# Editing an antibody Fv against a phBC6A51-type homeodomain protein

The target is a phBC6A51-type homeodomain-containing protein from unclassified Acidobacteriota, possibly just one domain of it.

Target sequence: MSLPKNDRNFRPESGNRFPTVPFATAVAAALHREYDHTGDGVARVVALTGANERTVRNWFEAKNGPGGDYLIALCRHSDEVLEIILTLAGRATLAKVASLEQVRRRLTEVRTLLVGLDLD

Starting Fv: VH: QVQLQQPGTELVKPGASVKLSCKASGYTFTDYYMHWVKQRPGQGLEWIGHIYPGNGGTNYNEKFKRMATLTVDKSSSTAYMQLSSLTSEDSAVYYCAREPARRYSKMDYWGQGTSVTVSS VL: EIQMTQTTSSLSASLGDRVTISCRASQDILLYLNWYQQKPDGTVKLLIYYSDNLYSGVPSRFSGSGSGTDYSLTISNLEQEDIATYFCQQSLISSATFGGGTKLEIK

Modelled complex:
């Protein structure tokens, strides 16, 4: 049995009070912000996700959004994608508190300390 | 110190073209988007488009695509906007503003603006 | 296109006051909202980005808040140098749009 594909569309209220941003549009915005300045963003996303080129172009064009495994790969490699996902999930405070730059610096410090302590 | 230097004024006849300049200094020119923003007298700010000097990539507001052309000269760290077929509706102050190619899109430094007057 | 609305075009307050400037988006912009200050001489400076992050060098009397479609800029302890027009701007999509501006005057 597959998981429901529309779990992201649950509406606890009896109607839509505000226009919402489509998932595909939000991810496309993040992809453009992350990769447009690199000059080869489609190729980079193909390489890091393993998705085919047409699929990746559809993500940039907001025709559809990446599925779960592809989205996880994007979040692993893109602060822009992670941030917009946390914001869509209502967890923007996590994005601010756990800045990926700060998390990377802290993880680098921990890694350096672990290497220096080497188990005897 | 970051600076974006723009000429103060330009006088242009209806139907003519003008090429506005924005000379950047105090930072790595190719690491920041350059935006152009229009402000008519007594009115708000209107985004025209941006260019990424690192790869020459452009993005335009549909309203300005037919009249505005963004270019850069990397050797002089200067961004240019050419406006063609000017009318009195194009009399405005035109700002350049930079945006870091990093998380959180923001125009973090602005030029002083060039006042363009279109008159017969 | 995402429309940004600042319904208050002009606002007067006294030195030391706390003022709030409102901005509304035509759709949810997911906290991707910036605030800019335009001085009477035309100088434009960034104040706030991503709804409530204070830009480096901006006085702490400036703060931002909001979510979804409704956002606010608050200036506490108003000073003479705060005479300016304040613009919100959505930064969700690359086709940036600005609010119409709120002109702040000090009595």
């Amino acid at each position: 049995m597959s998981l429901p594909k529309n779990d992201r569309n649950f509406r606890p209220e009896s109607g839509n009070r505000f226009p919402t941003v489509p998932f595909a549009t939000a991810v496309a915005a993040a992809l453009h912000r992350e990769y447009d300045h690199t000059g080869d963003g489609v190729a980079r996303v193909v390489a890091l996700t393993g998705a085919n080129e047409r699929t990746v172009r559809n993500w940039f064009e907001a025709k559809n959004g990446p599925g779960g495994d592809y989205l996880i790969a994007l979040c692993r490699h893109s602060d822009e994608v992670l941030e917009i996902i946390l914001t869509l999930a209502g967890r923007a405070t996590l994005a601010k508190v756990a800045s990926l730059e700060q998390v990377r610096r802290r993880l680098t410090e921990v890694r350096t300390l672990l290497v220096g302590l080497d188990l005897d | 110190q970051v600076q974006l230097q723009q000429p103060g004024t330009e006088l242009v006849k209806p139907g003519a073209s003008v090429k506005l300049s924005c000379k950047a200094s105090g930072y790595t020119f190719t690491d920041y988007y350059m935006h152009w923003v229009k402000q008519r007298p007594g009115q708000g700010l209107e985004w025209i488009g941006h260019i990424y000097p690192g790869n020459g990539g452009t993005n335009y507001n549909e309203k300005f695509k037919r009249m505005a052309t963004l270019t850069v000269d990397k050797s002089s760290s200067t961004a240019y906007m050419q406006l063609s077929s000017l009318t009195s509706e194009d009399s405005a102050v035109y700002y350049c503003a930079r945006e870091p190619a990093r998380r959180y899109s923001k125009m973090d430094y602005w030029g002083q603006g060039t006042s363009v007057t279109v008159s017969s | 296109e995402i429309q940004m609305t600042q319904t208050t075009s002009s606002l007067s307050a006294s030195l030391g006051d706390r003022v709030t400037i409102s901005c509304r988006a035509s759709q949810d912009i997911l906290l991707y909202l910036n605030w800019y200050q335009q001085k009477p001489d035309g100088t434009v400076k960034l104040l706030i980005y991503y709804s409530d992050n204070l830009y480096s060098g901006v006085p702490s009397r400036f703060s931002g808040s909001g979510s979804g479609t409704d956002y606010s800029l608050t200036i506490s302890n108003l000073e003479q140098e705060d005479i300016a027009t304040y613009f919100c701007q959505q930064s969700l999509i690359s086709s940036a749009t600005f609010g119409g501006g709120t002109k702040l005057e000090i009595k």

The site is mostly helical. Initially the heavy chain meets H37 and E83, while the light chain covers the loop around P19 and V21, the surface from E83 to L88, and K96.

Binder residues carry H: (heavy) or L: (light), target residues have no prefix, and numbering is sequential along each chain. All structures and outcomes here are computed, not measured. Each mutant is built on and compared with the template, the best design so far.

## 1. H:P100K/L:Y32F/L:L92F

The predicted affinity conferred by H:P100K/L:Y32F/L:L92F exceeds that of the starting Fv. In CDR-L1, L:F32 lacks the hydroxyl that bonded to E83 and lies against R33 and I84. In CDR-L3, L:F92 replaces a glancing leucine, packing on A29 and hydrogen-bonding to R33 through its backbone.

H:K100 makes no lasting contact, but nearby H:R102 gains a salt bridge with E34. Fuller nonpolar packing may help, though no edit is isolated. This mutant becomes the template.

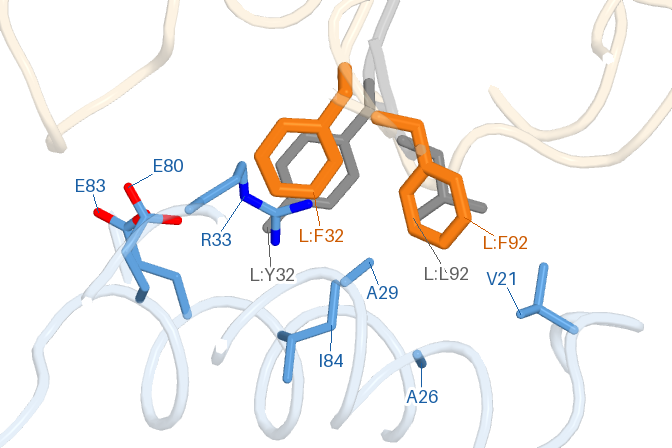
L:Y32F and L:L92F near A29, R33, E83 and I84, with old side chains gray, new ones orange and target residues blue. These views use one predicted model apiece and draw its polar contacts as dashes; only those that persist from model to model count as bonds in the text.

## 2. H:G57H/L:N53Y/L:S91I

The modelled affinity of H:G57H/L:N53Y/L:S91I, set against the template, comes out ahead. H:H57 reaches D36 from CDR-H2, where glycine offered nothing. In CDR-L2, L:Y53 rests against K96, which asparagine only grazed; a ring plausibly suits lysine's long hydrocarbon stem. L:I91, like the serine, merely brushes R33. All three edits carry forward.

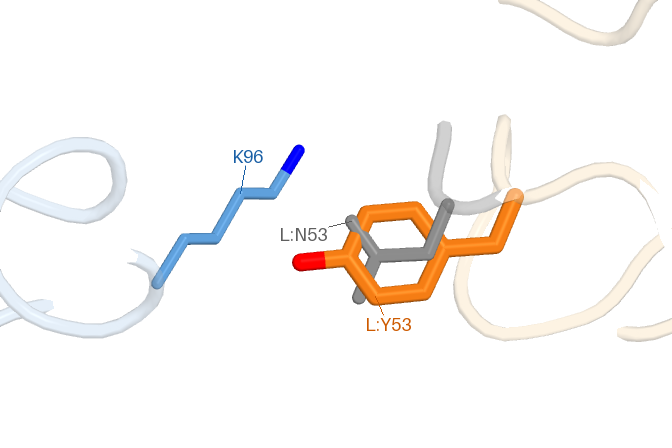
L:N53Y beside K96.

## 3. H:R102H/L:F92L

With H:R102H/L:F92L, predicted binding comes out weaker than for the template. In CDR-H3, histidine loses the arginine's salt bridge with E34 and hydrogen bond to H37. L:L92 keeps V21 and the backbone bond to R33 but loses A26 and A29. Either loss could be responsible, and the template stays.

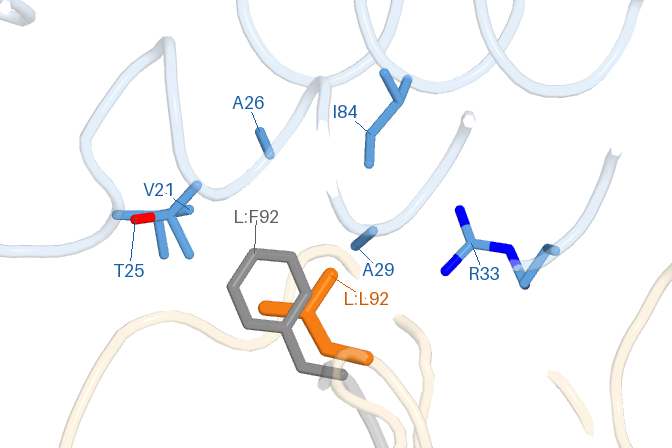
L:F92L among V21, A26, A29 and R33.

## 4. L:D52S

Computed for L:D52S: weaker binding to the target. Serine cannot replace this CDR-L2 aspartate's salt bridge with K96. L:Y50 also leaves K96 and other packing loosens, while new polar contacts from H:R103 apparently fail to compensate. This single edit suggests that the charge pair matters, and L:D52 stays.

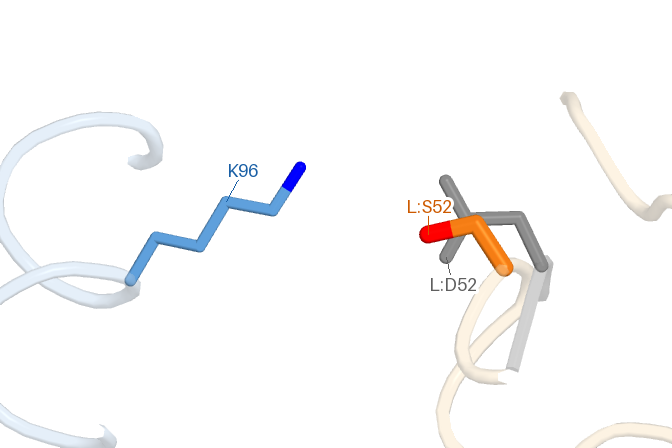
L:D52S beside K96.

## 5. L:D28W

Were the binder to take on L:D28W, the expected result would be a loss of binding. Tryptophan spreads from CDR-L1 across F18, P19, V21 and L88, but forfeits the aspartate's hydrogen bond to the T20 backbone. That polar anchor seems worth more than extra hydrophobic surface, so the aspartate remains.

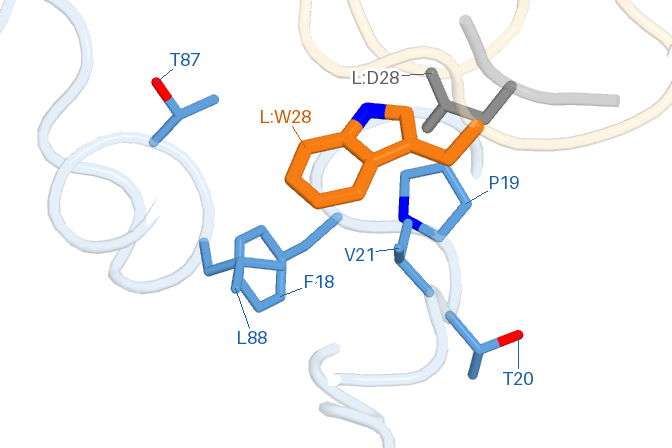
L:D28W near F18, P19, T20, V21 and L88.

## 6. H:R102L/L:F92L

H:R102L/L:F92L seems, in the prediction, to hurt binding. H:L102 still lies against E34 and H37 but can form neither salt bridge nor side-chain hydrogen bond. L:L92 retains only its backbone bond to R33. As in mutant 3, lost charge and lost packing cannot be separated. Neither edit is kept.

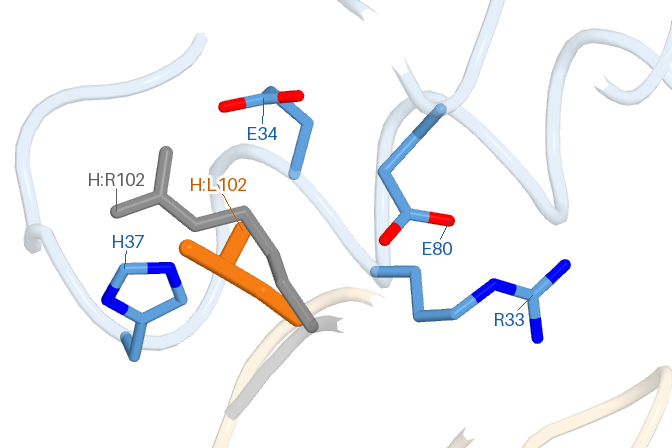
H:R102L near R33, E34, H37 and E80.

## 7. H:Y52L/H:R102K/L:Y49P

The predicted affinity conferred by H:Y52L/H:R102K/L:Y49P trails the template's by a wide margin. H:L52 still touches H37, as the CDR-H2 tyrosine did. H:K102 keeps its charge but none of the arginine's contacts. Neither L:Y49 nor its replacement holds the target here, though a framework proline could distort the strand leading into CDR-L2. The template stands.

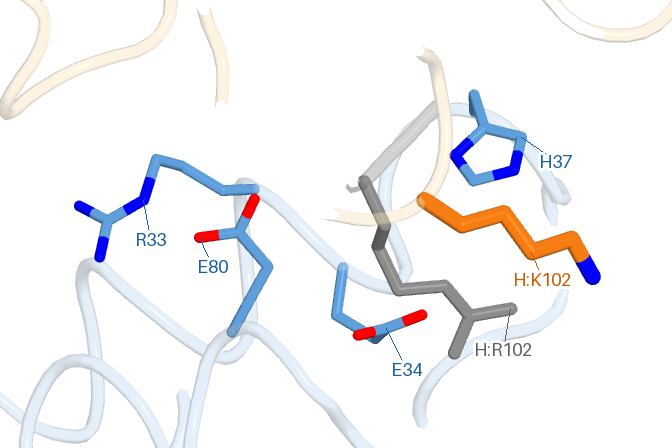
H:R102K near R33, E34, H37 and E80.

## 8. H:N55S

Set against the template, the computed affinity of H:N55S comes out ahead. The CDR-H2 asparagine hydrogen-bonded to the backbones of D36 and H37; serine keeps only H37, and L:L30 slips off L88. The contacts do not explain the gain, though a smaller side chain may fit more easily. This is the new template.

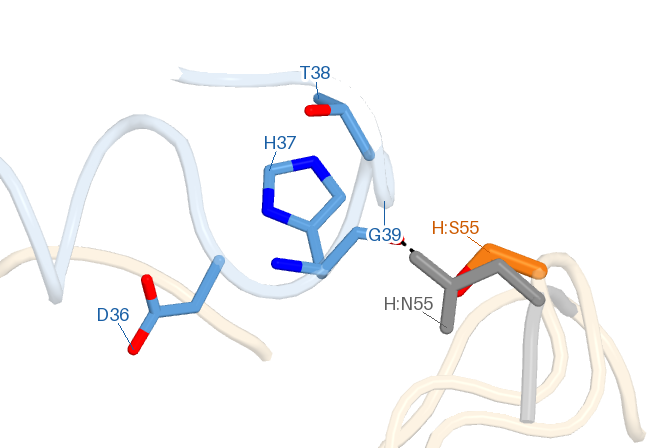
H:N55S beside D36, H37, T38 and G39.

## 9. H:Y33F/H:Y104N/L:F92R

With H:Y33F/H:Y104N/L:F92R, modelled binding comes out far weaker than for the template. No reliable placement emerges, so only the old contacts offer clues. In CDR-H1, H:Y33 bonded to the H37 backbone, presumably through the hydroxyl that phenylalanine lacks. H:Y104 bonded to S99. L:R92 would bring charge to nonpolar V21 and A29, close to positive R33. All three edits are dropped.

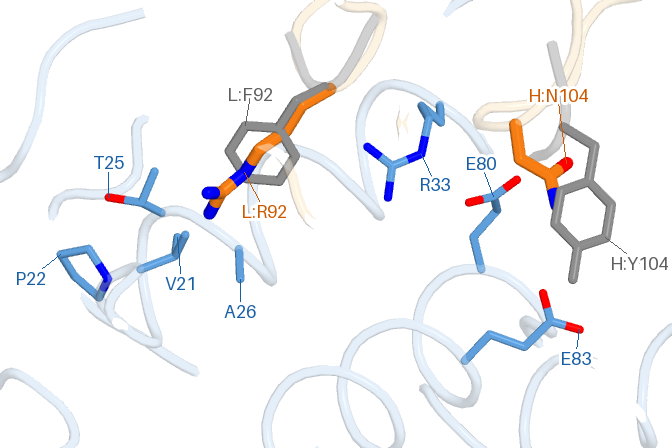
L:F92R and H:Y104N, laid onto the earlier design's pose, near V21, A26, R33, E80 and E83.

## 10. H:R103H/H:Y104N

Computed for H:R103H/H:Y104N: essentially unaltered binding. H:H103 keeps the backbone bond to E80 but loses the salt bridge with E83, and H:N104 lets go of S99. These CDR-H3 side chains appear replaceable here, which hints that H:Y104N was not the main trouble in mutant 9. The template is unchanged.

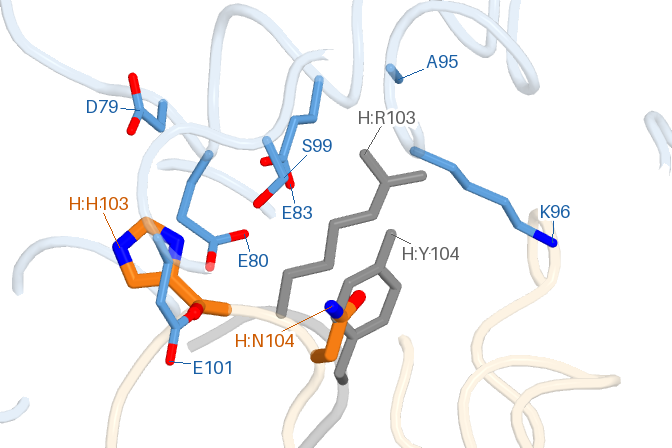
H:R103H and H:Y104N near E80, E83 and S99.

## 11. L:F32E/L:Y53W

Adopting L:F32E/L:Y53W is expected to improve binding. L:E32 trades packing on R33 and I84 for a salt bridge with R33. The larger L:W53 ring keeps K96 and extends to E101 and R105.

CDR-H3 contacts shift too: H:K106 pairs with E101, H:R102 leaves E34 for the vicinity of like-charged R104, and H:R103 sits near R33. New charge pairs and wider packing probably outweigh those repulsions. Both edits enter the template.

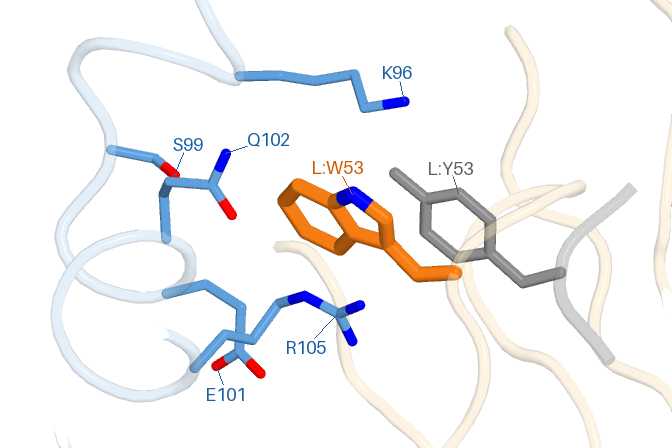
L:Y53W near K96, E101 and R105.

## 12. H:Y33R/L:L30I/L:F92G

By prediction, H:Y33R/L:L30I/L:F92G seems to hurt binding severely. The complex cannot be modelled with confidence. Arginine removes the ring against H37, and glycine removes the one against V21, T25 and A29. Isoleucine branches closer to the backbone than L:L30, which fitted among P19, V21, I84, T87 and L88. Any of these may contribute, and none is kept.

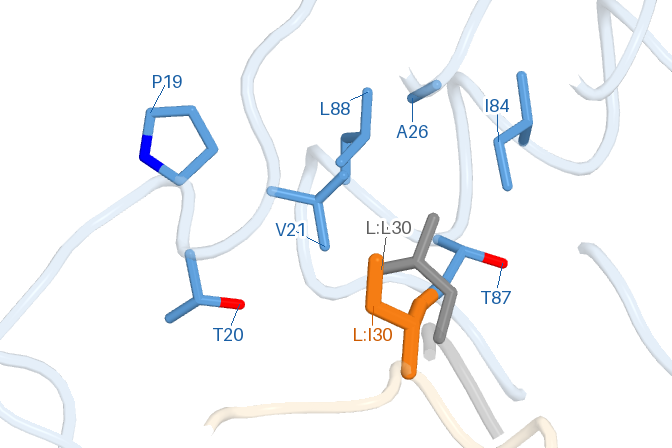
L:L30I among P19, V21, I84, T87 and L88.

## 13. H:H57N/H:R102L/H:R103G

The computed affinity conferred by H:H57N/H:R102L/H:R103G falls far below the template's. No dependable pose results. The edits remove the histidine against D36 and H37, along with the arginines paired with E101 and E83. Histidine was tolerated at H:103 in mutant 10, so losing that charge alone is an unlikely explanation; glycine may also loosen the loop. The template holds.

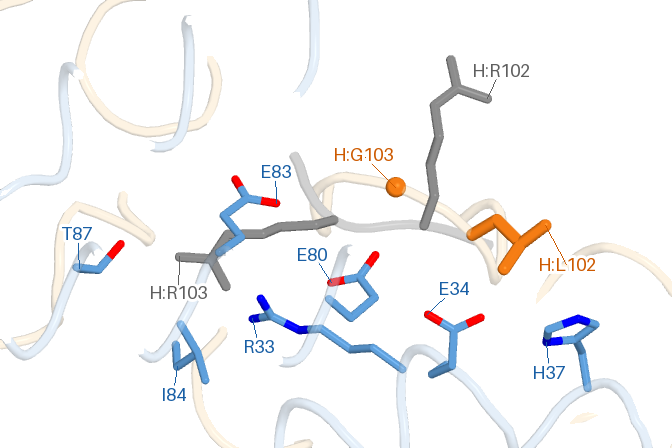
H:R102L and H:R103G near R33, E34, H37, E80 and E83.

## 14. L:L30F/L:Y50E/L:F92L

The predicted affinity of L:L30F/L:Y50E/L:F92L comes out far behind the template's. The binder's position is uncertain. Phenylalanine may crowd the space L:L30 filled, while L:L92 offers less surface to V21 and A29. L:E50 could in principle pair with K96, but removes a ring resting on it and adds charge near L:D52. These edits are discarded.

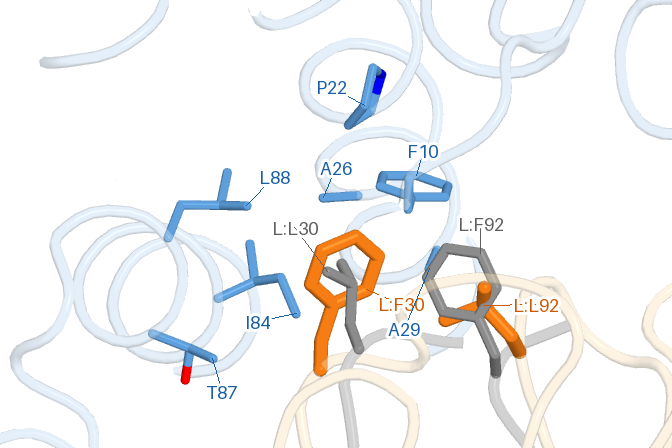
L:L30F and L:F92L near A26, A29, I84, T87 and L88.

## The best design

Mutant 11 is best overall, with far stronger predicted binding than the start and a confidently modelled interface. It carries H:N55S/H:G57H/H:P100K and L:Y32E/L:N53W/L:S91I/L:L92F.

Final Fv: VH: QVQLQQPGTELVKPGASVKLSCKASGYTFTDYYMHWVKQRPGQGLEWIGHIYPGSGHTNYNEKFKRMATLTVDKSSSTAYMQLSSLTSEDSAVYYCAREKARRYSKMDYWGQGTSVTVSS VL: EIQMTQTTSSLSASLGDRVTISCRASQDILLELNWYQQKPDGTVKLLIYYSDWLYSGVPSRFSGSGSGTDYSLTISNLEQEDIATYFCQQIFISSATFGGGTKLEIK

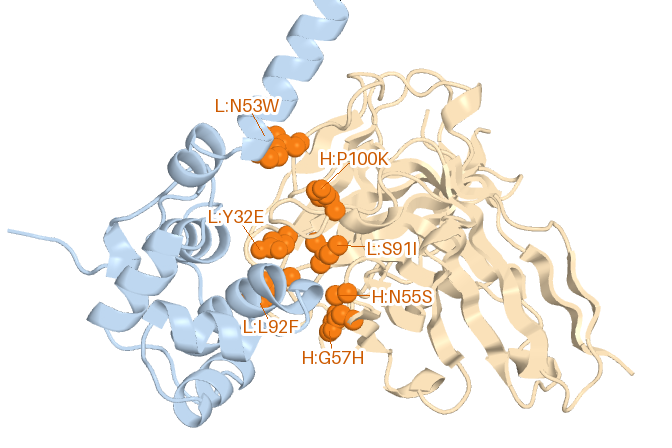
The whole final complex, target pale blue and binder pale orange, with side chains that differ from the start as orange spheres.

## What the target wants

Single edits give the clearest evidence. The predictions favor an acid at L:52 facing K96, aspartate over tryptophan at L:28 beside the T20 backbone, and serine over asparagine at H:55.

Grouped edits suggest the rest. The nonpolar surface around V21, A29 and I84 suits leucine at L:30 and phenylalanine at L:92. H37 is enclosed by H:Y33, H:Y52 and H:H57. R33 takes an acid at L:32, while K96, E101 and R105 accommodate a broad ring at L:53. Arginine is favored at H:102, although its acidic partner varies; H:103 and H:104 look more forgiving.

The predictions discourage trading polar anchors for bulk, or stripping several contacts at once. Every mutant replacing H:Y33, L:L30, L:F92 or H:R102 has weaker predicted binding, though none of those edits is tested alone.